User: The target is an ABM domain-containing protein from Pseudomonas.

Target sequence: MSSTASNSIRIRAAQGRADELGEHLNQLLATLRQAPGCLGYELRRDHLDPQRWSVHGQWRSAAEMQAHFNLPAAQGFIDLLARRLACALDFDH

Starting nanobody, numbered sequentially like the target: QWQLVESGGGLVQAGGSLRLSCTASGFTVSTNYVGWYRQTAGNEREWVAFIYYDGKTIYADSVKGRFTISRDNAKNTVYLQMNSLKPEDTAVYYCATIGGGHGGRFFYWGQGTPVTVSS

Here is the predicted structure of the unmutated complex.
Amino acid sequence: MSSTASNSIRIRAAQGRADELGEHLNQLLATLRQAPGCLGYELRRDHLDPQRWSVHGQWRSAAEMQAHFNLPAAQGFIDLLARRLACALDFDH
Amino acid sequence: QWQLVESGGGLVQAGGSLRLSCTASGFTVSTNYVGWYRQTAGNEREWVAFIYYDGKTIYADSVKGRFTISRDNAKNTVYLQMNSLKPEDTAVYYCATIGGGHGGRFFYWGQGTPVTVSS
């Protein structure tokens, strides 16, 4: 039986857009939570740096997590840069 | 195995141009997101440009209008054309891809190619 897996993404908001980033992240995560094998996603704002958000996902298996991140999910996070809502993404592995 | 190899870095005077190359092996660049990051003495990596799976490109504000990302699918290579270079563009430039997991990973980085822009 495969063990559960997790992922973390740290997002730095563009100047003056931290609240708006949080709203968009909530919308994105609502969609991503529908992926097969997803046990949940948490969204947190950093208490010491309110320009930073973090996303932490839990998955039934590593294989299902990997399938989730092949294309549609990666595009959703990269689009935050394109929309100028975020200025940095940092993916934990 | 998946590899990314950057080349084309070097020393150039301000106002000059360089073209960086990122050649992939083990996967195809046209079926992955490929991008460029850079790291300066400030110690945080910053994104520079991405080319999407479908060919759409996006740029950081600091390079928009001066840098162009492109790809050559026949050579399995992504390029970063850097024009009108400034001393603040001095950094180690990294090619990265997202997706296509291998060995439990879905983020891959090259070893980096240093670029120095002198005034």

Model: All structures and outcomes here are computed predictions, untested by experiment.

User: In the binder's CDR2, Ile58 rests against target Ala82. What does Ile58→Met do?

Model: This candidate scores below its parent, the best design so far. It has no reliable predicted placement, so a poor fit for the longer side chain is only a guess.

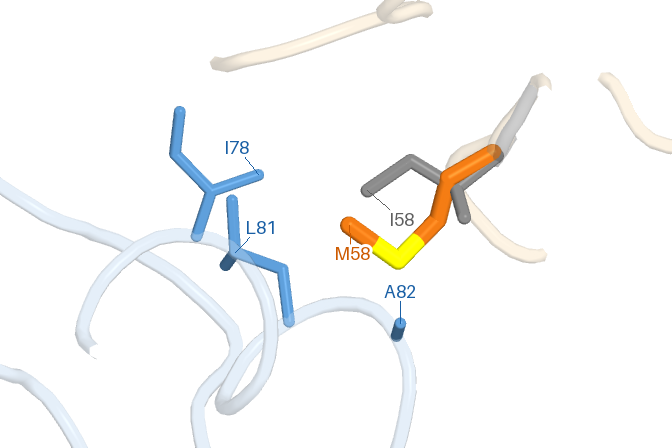
Ile58→Met overlaid on the parent's pose near target Ile78, Leu81 and Ala82, with the old side chain gray, the new orange and the target blue. In every panel, a dashed line is a polar contact in that particular model; the description keeps to bonds found in a majority of the models.

User: What about Tyr52→Leu with Gly99→Lys? Tyr52 contacts target Gln75 and Ile78 and hydrogen-bonds to Asp79, while Gly99 in CDR3 grazes target Phe69 and Asn70.

Model: The pair scores below the parent. The complex is too uncertain to interpret, and either mutation could be responsible.

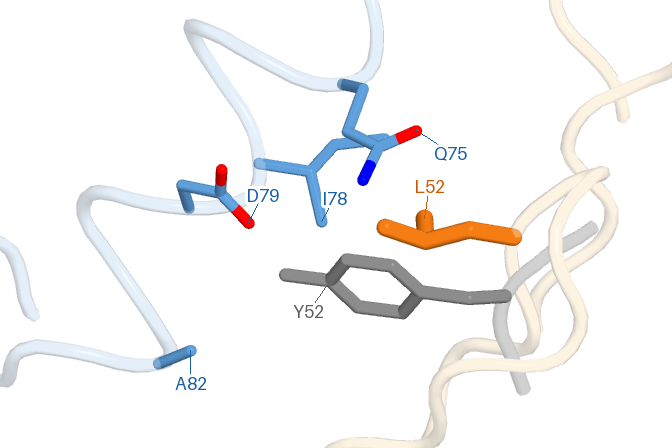
Tyr52→Leu beside target Gln75, Ile78, Asp79 and Ala82.

User: In CDR3, Ile98 touches target Ile78 and Phe91, and Phe107 also meets Phe91. How do Ile98→Met and Phe107→Gly fare?

Model: They score far above the parent, and both are carried forward. The binder shifts, and Met98 reaches a hydrophobic cluster of target Ile9, Phe69, Ala74, Phe77, Ile78 and Phe91. Binder Ala96 now meets Phe91, and binder Arg45 forms a salt bridge with target Asp90, although it also nears the target's like-charged Arg10. Binder Gly100 loses its backbone hydrogen bond to target Asn70. Flexible methionine may fill the cluster while glycine makes room, but their contributions are not separated.

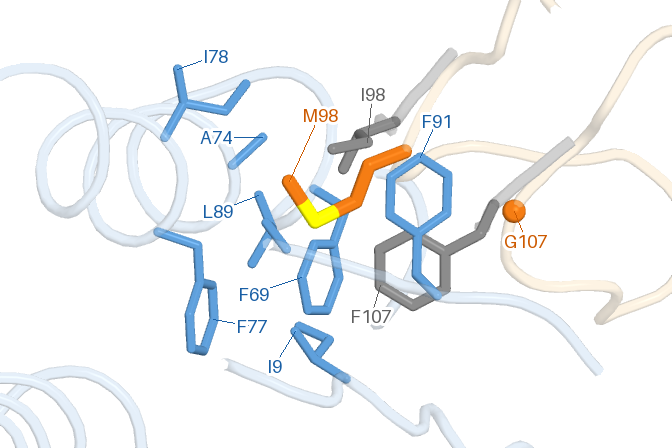
Ile98→Met and Phe107→Gly, with the old binder overlaid on the new pose, near target Ile9, Phe69, Phe77, Ile78 and Phe91.

User: With Met98 in that cluster, what comes of Met98→Val?

Model: Valine scores below the parent. It reaches only target Phe91, which loses its contact with binder Ala96 and its backbone hydrogen bond with binder Trp109. The branched side chain is probably too short for the site.

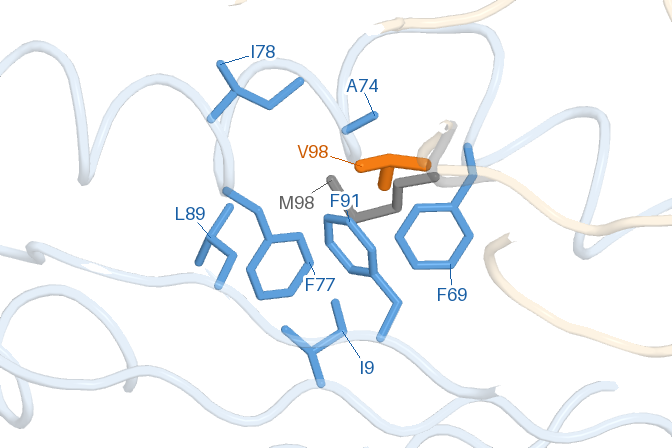
Met98→Val among target Ile9, Phe69, Phe77, Ile78 and Phe91.

User: Binder Gly107 only brushes target Phe91. And Gly107→Met?

Model: That scores below the parent. Met107 lies against target Asp90 and Phe91, but the binder moves, gaining backbone hydrogen bonds to target Arg12 and Cys87 while losing the Asp90 salt bridge. Bulk here may force a less favorable arrangement.

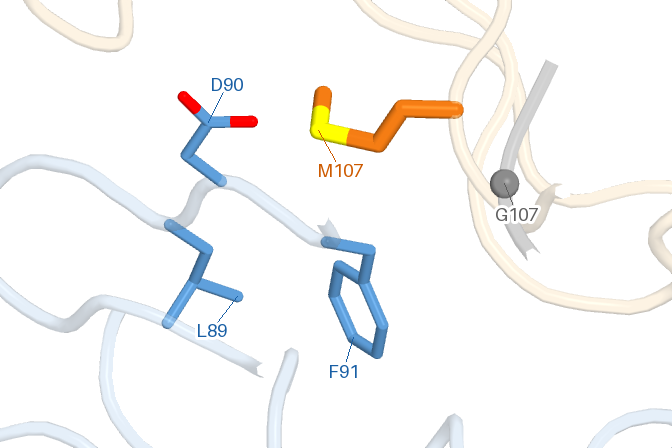
Gly107→Met next to target Leu89, Asp90 and Phe91.

User: Gly104 in CDR3 lightly touches target Ala5, Ala62 and Met65. Does Gly104→Thr matter?

Model: It scores about level with the parent and is not kept. Threonine skims target Ser6, Ala62 and Met65, and binder Gly103 gains a backbone hydrogen bond to target Gln66, without evident net benefit.

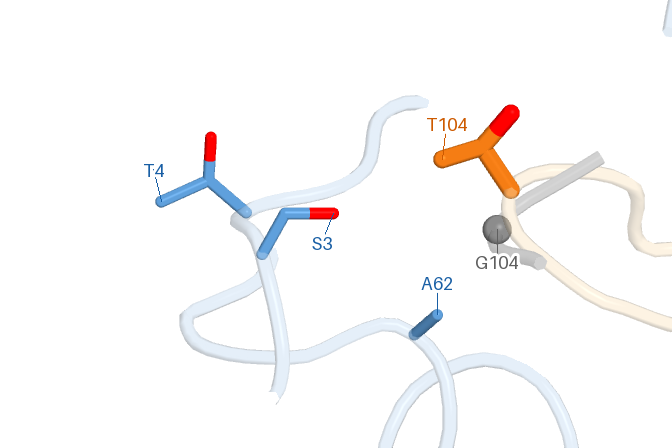
Gly104→Thr near target Ser3, Thr4 and Ala62.

User: And Gly104→Leu, at the same lightly touching position?

Model: Leucine scores far below the parent, with no dependable placement. Since threonine is tolerated, glycine is not essential, but leucine may be too large for this part of the loop.

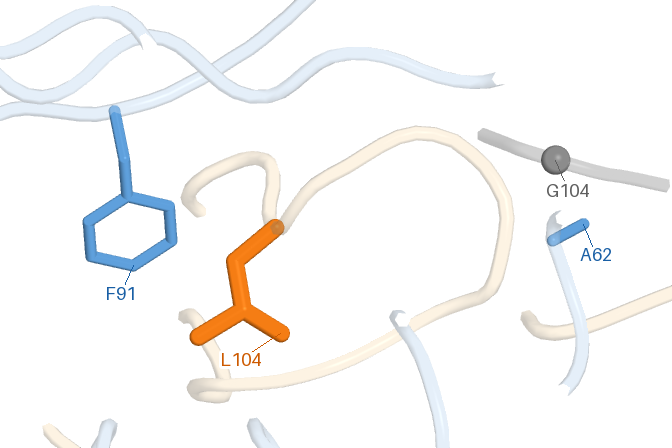
Gly104→Leu overlaid on the parent's pose, with target Ala62 and Phe91.

User: Consider Tyr52→His, Ile58→Met and Phe106→Val. The CDR2 pair contacts target Gln75, Ile78, Asp79 and Ala82. Phe106 in CDR3 sits against target Asn7, Ile9, Phe69 and Phe91 and shares a backbone hydrogen bond with His93.

Model: Together they score far below the parent, and the binding geometry is uncertain. Removing a well-surrounded aromatic ring is plausibly costly, but Ile58→Met is already unfavorable alone, so the blame cannot be assigned.

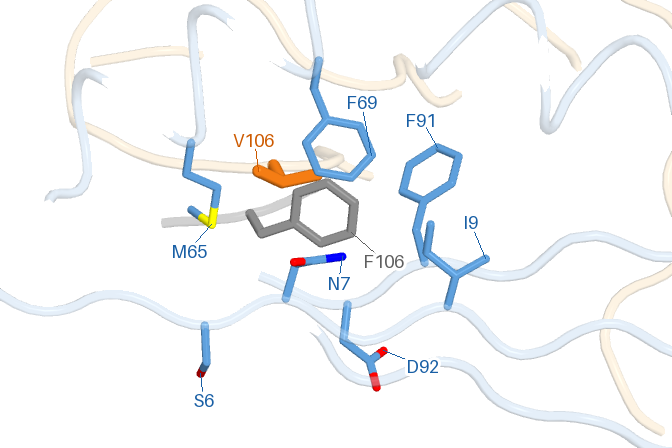
Phe106→Val among target Asn7, Ile9, Met65, Phe69 and Phe91.

User: What if Ile58→Leu, by target Ala82, accompanies Gly107→Val, at the edge of target Phe91?

Model: The candidate scores far below the parent and cannot be placed with confidence. That fits a preference for little bulk at binder position 107, though leucine's different branching could also matter.

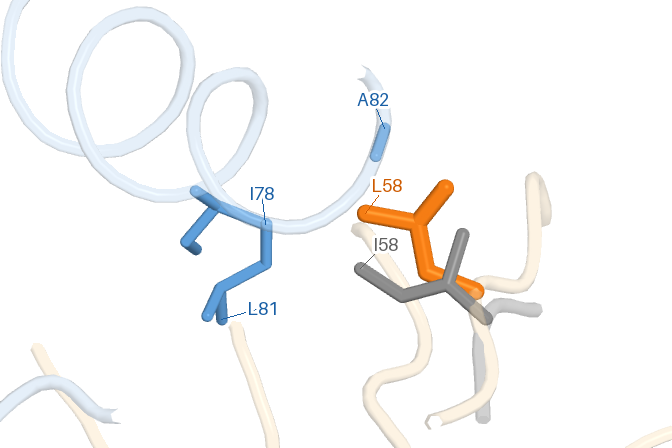
Ile58→Leu beside target Ile78, Leu81 and Ala82.

User: How about Ile58→Pro with Tyr108→Lys? Ile58 leans on target Ala82, and Tyr108 in CDR3 grazes target Phe91.

Model: These score far below the parent. Pro58 hardly reaches Ala82, and Lys108 makes no lasting target contact. Proline may also distort its strand, although the two mutations' effects cannot be separated.

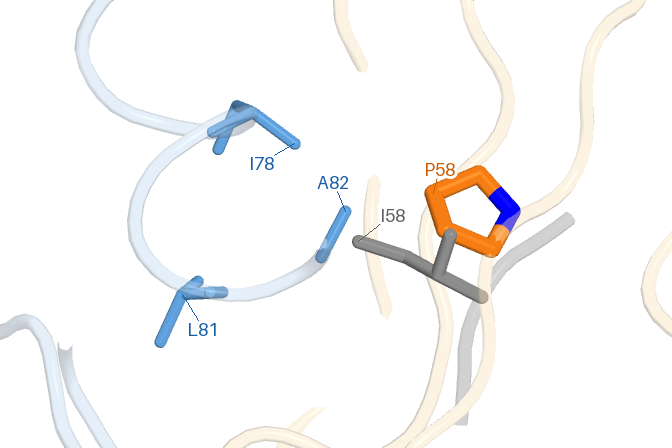
Ile58→Pro facing target Ile78, Leu81 and Ala82.

User: Take Tyr52→Phe, Tyr59→Arg and Gly104→Asp. Tyr52 hydrogen-bonds to target Asp79, Tyr59 in CDR2 has a backbone hydrogen bond to target Arg84, and Gly104 skims target Ala5, Ala62 and Met65.

Model: This combination scores below the parent. Phe52 still meets target Gln75 and Ile78 but lacks the hydroxyl for Asp79. Arg59 loses the bond to Arg84, and Asp104 makes only faint contacts. The lost bonds or the new charges could each contribute.

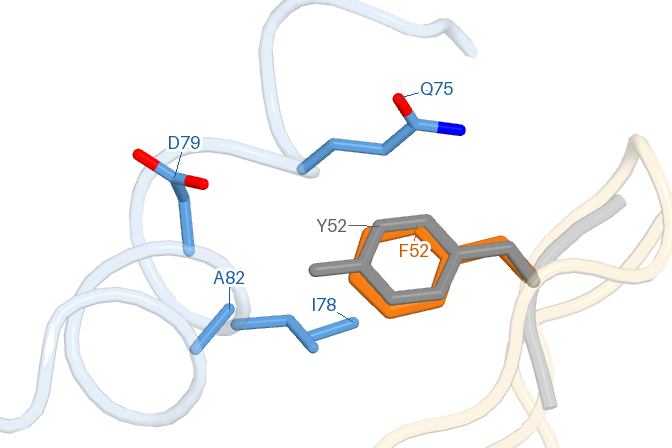
Tyr52→Phe with target Gln75, Ile78, Asp79 and Ala82.

User: What does Tyr52→Leu do alone, given tyrosine's contacts with target Gln75, Ile78 and Asp79?

Model: It scores roughly the same as the parent, which stays. Leu52 only brushes Gln75 and Ile78 and has no bond to Asp79. Binder Ile58 gains contact with target Leu81, and binder Arg45 replaces Trp109 in bonding to the target's Phe91 backbone. These adjustments may offset the missing ring.

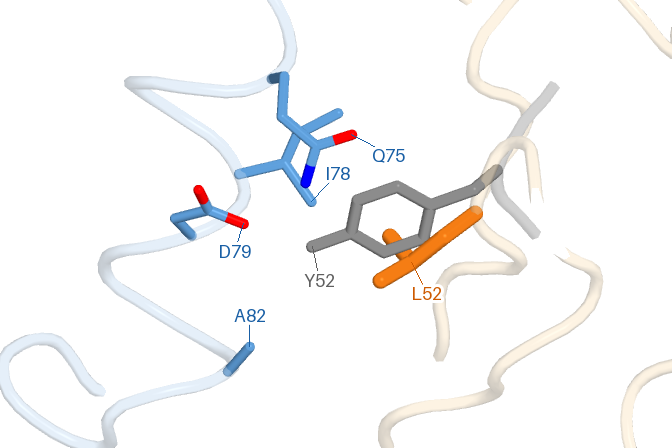
Tyr52→Leu near target Gln75, Ile78, Asp79 and Ala82.

User: Tyr53 in CDR2 lies against target Leu71. What happens with Tyr53→Asn?

Model: Asparagine scores above the parent and is carried forward. It scarcely touches Leu71, and binder Glu44 is no longer close to target Asp49. Less repulsion might help, but the local contacts do not explain the gain.

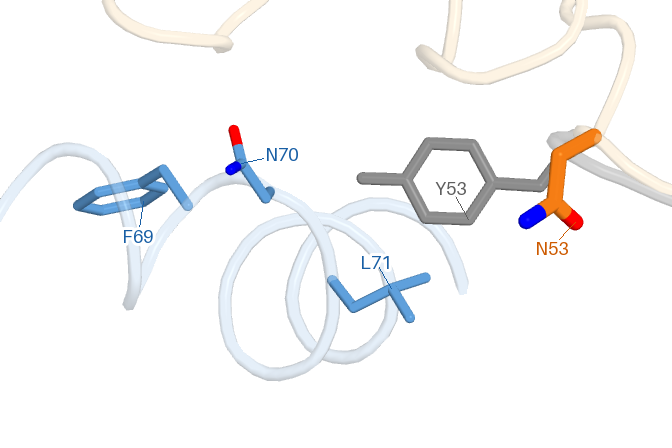
Tyr53→Asn beside target Phe69, Asn70 and Leu71.

User: In this parent, Met98 contacts target Phe69, Ala74, Ile78 and Phe91. How does Met98→Val compare here?

Model: It scores far below the parent. Valine keeps only Phe69 and Phe91, again suggesting that methionine's reach matters.

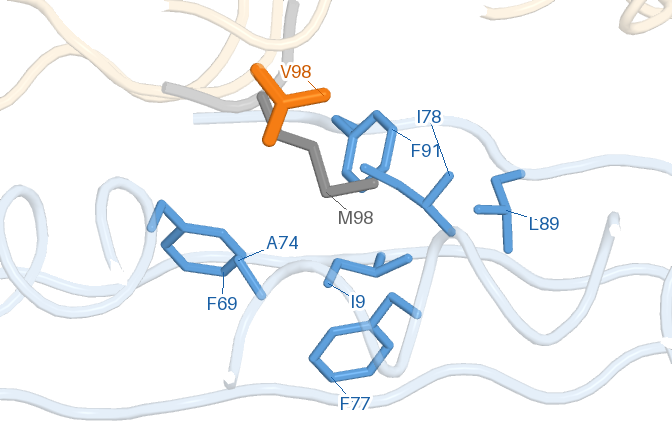
Met98→Val with target Phe69, Ala74, Ile78 and Phe91.

User: And Met98→Ala in that same cluster, together with Gly99→Ile, where glycine grazes target Phe69?

Model: The score falls far below the parent's, with no trustworthy pose. Alanine probably leaves the cluster unfilled, and isoleucine might also crowd or stiffen the loop.

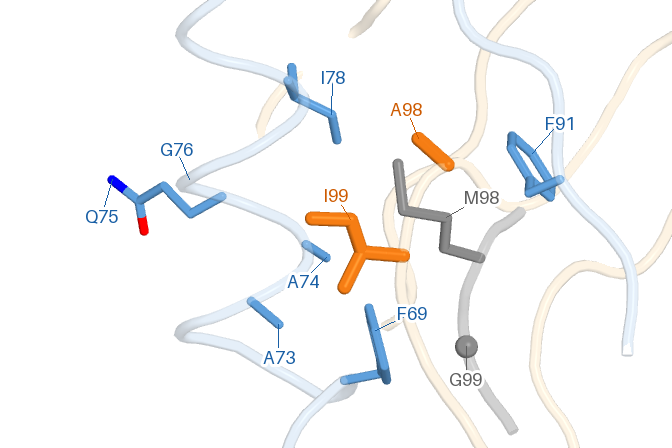
Met98→Ala and Gly99→Ile overlaid on the parent's pose, near target Phe69, Ala74, Ile78 and Phe91.

User: Suppose Met98→Val at the cluster comes with Gly103→Asp, where CDR3 just reaches target Ala62?

Model: That candidate scores far below the parent. Val98 touches only target Ala74 and Phe91, Asp103 has no steady partner, and binder Ala96 loses Phe91. Valine alone causes a large drop, so aspartate need not be at fault.

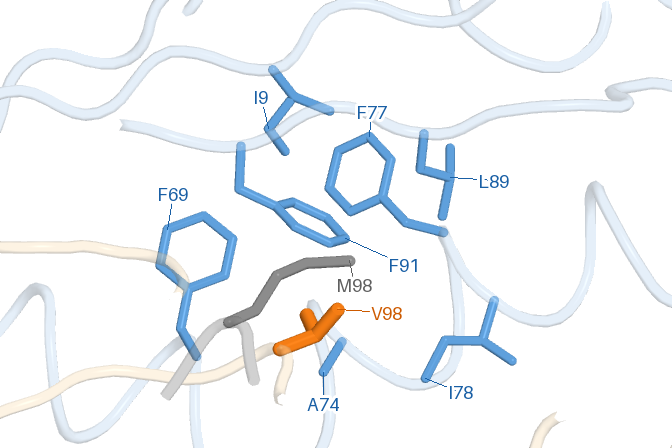
Met98→Val amid target Phe69, Ala74, Ile78 and Phe91.

User: Tyr33 in CDR1 contacts target Leu71, Ala74, Gln75 and Ile78, with a hydrogen bond to Gln75. Arg105 in CDR3 rests on target His93. What of Tyr33→Leu with Arg105→Leu?

Model: The two score far below the parent. No convincing placement emerges, so contacts cannot show which mutation is responsible.

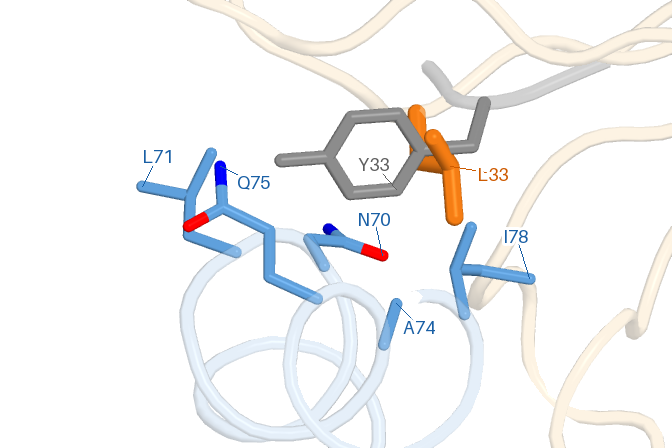
Tyr33→Leu near target Asn70, Leu71, Ala74, Gln75 and Ile78.

User: What about Tyr33→Leu with Lys56→Arg and Gly103→Asp? Tyr33 has those same contacts, Lys56 in CDR2 has no stable ones, and Gly103 brushes target Ala62.

Model: This candidate scores above the parent, and all three mutations are kept. Leu33 retains only target Ile78, while Arg56 and Asp103 make no persistent contact. Binder Met98 regains target Ile9, and binder His102 meets target Ala63 and hydrogen-bonds to Gln66, while binder Arg105 leaves target His93. The gain may come from CDR3 resettling, with no single mutation earning the credit. Leu33 is tolerated here, which casts suspicion on Arg105→Leu in the previous candidate.

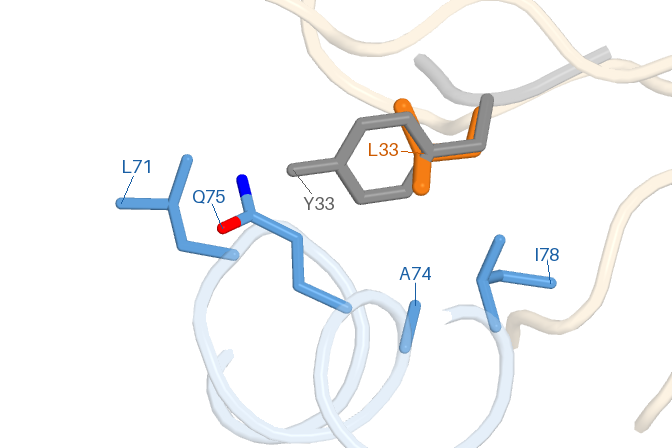
Tyr33→Leu beside target Leu71, Ala74, Gln75 and Ile78.

User: Which design is best overall?

Model: The one carrying Tyr33→Leu, Tyr53→Asn, Lys56→Arg, Ile98→Met, Gly103→Asp and Phe107→Gly. It scores far above the start, and its predicted interface is moderately confident.

Its sequence: QWQLVESGGGLVQAGGSLRLSCTASGFTVSTNLVGWYRQTAGNEREWVAFIYNDGRTIYADSVKGRFTISRDNAKNTVYLQMNSLKPEDTAVYYCATMGGGHDGRFGYWGQGTPVTVSS

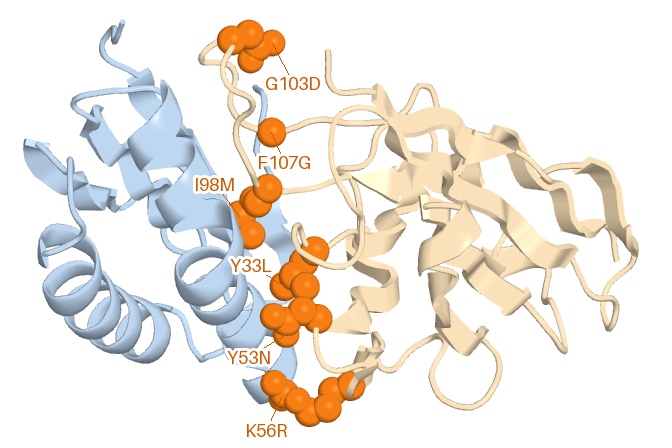
The whole final complex, with the target pale blue, the binder pale orange and side chains that differ from the start as orange spheres.

User: What does this target want from a binder?

Model: The predictions chiefly favor hydrophobic coverage of target Ile9, Phe69, Phe77, Ile78 and Phe91. The binder supplies it with a long, flexible Met98 and an aromatic Phe106, alongside a small Gly107, while its Tyr37, Ala96 and Trp109 also surround Phe91.

Along the target helix bearing Ile78, Leu81 and Ala82, the best design uses nonpolar or aromatic Leu33, Trp47, Phe50, Tyr52 and Ile58. Leucine is tolerated at binder position 52, and asparagine is favored over tyrosine at 53. Modelled salt bridges join binder Glu44 to target Arg12 and Arg52, binder Arg45 to target Asp90, and binder Asp61 to target Arg84, though no mutation tests them directly.

In the binder, the predictions argue against shortening Met98, placing leucine at 104, or placing methionine at 58 or 107. Replacing Arg105 or Phe106 also looks risky, but that evidence comes only from combined mutations.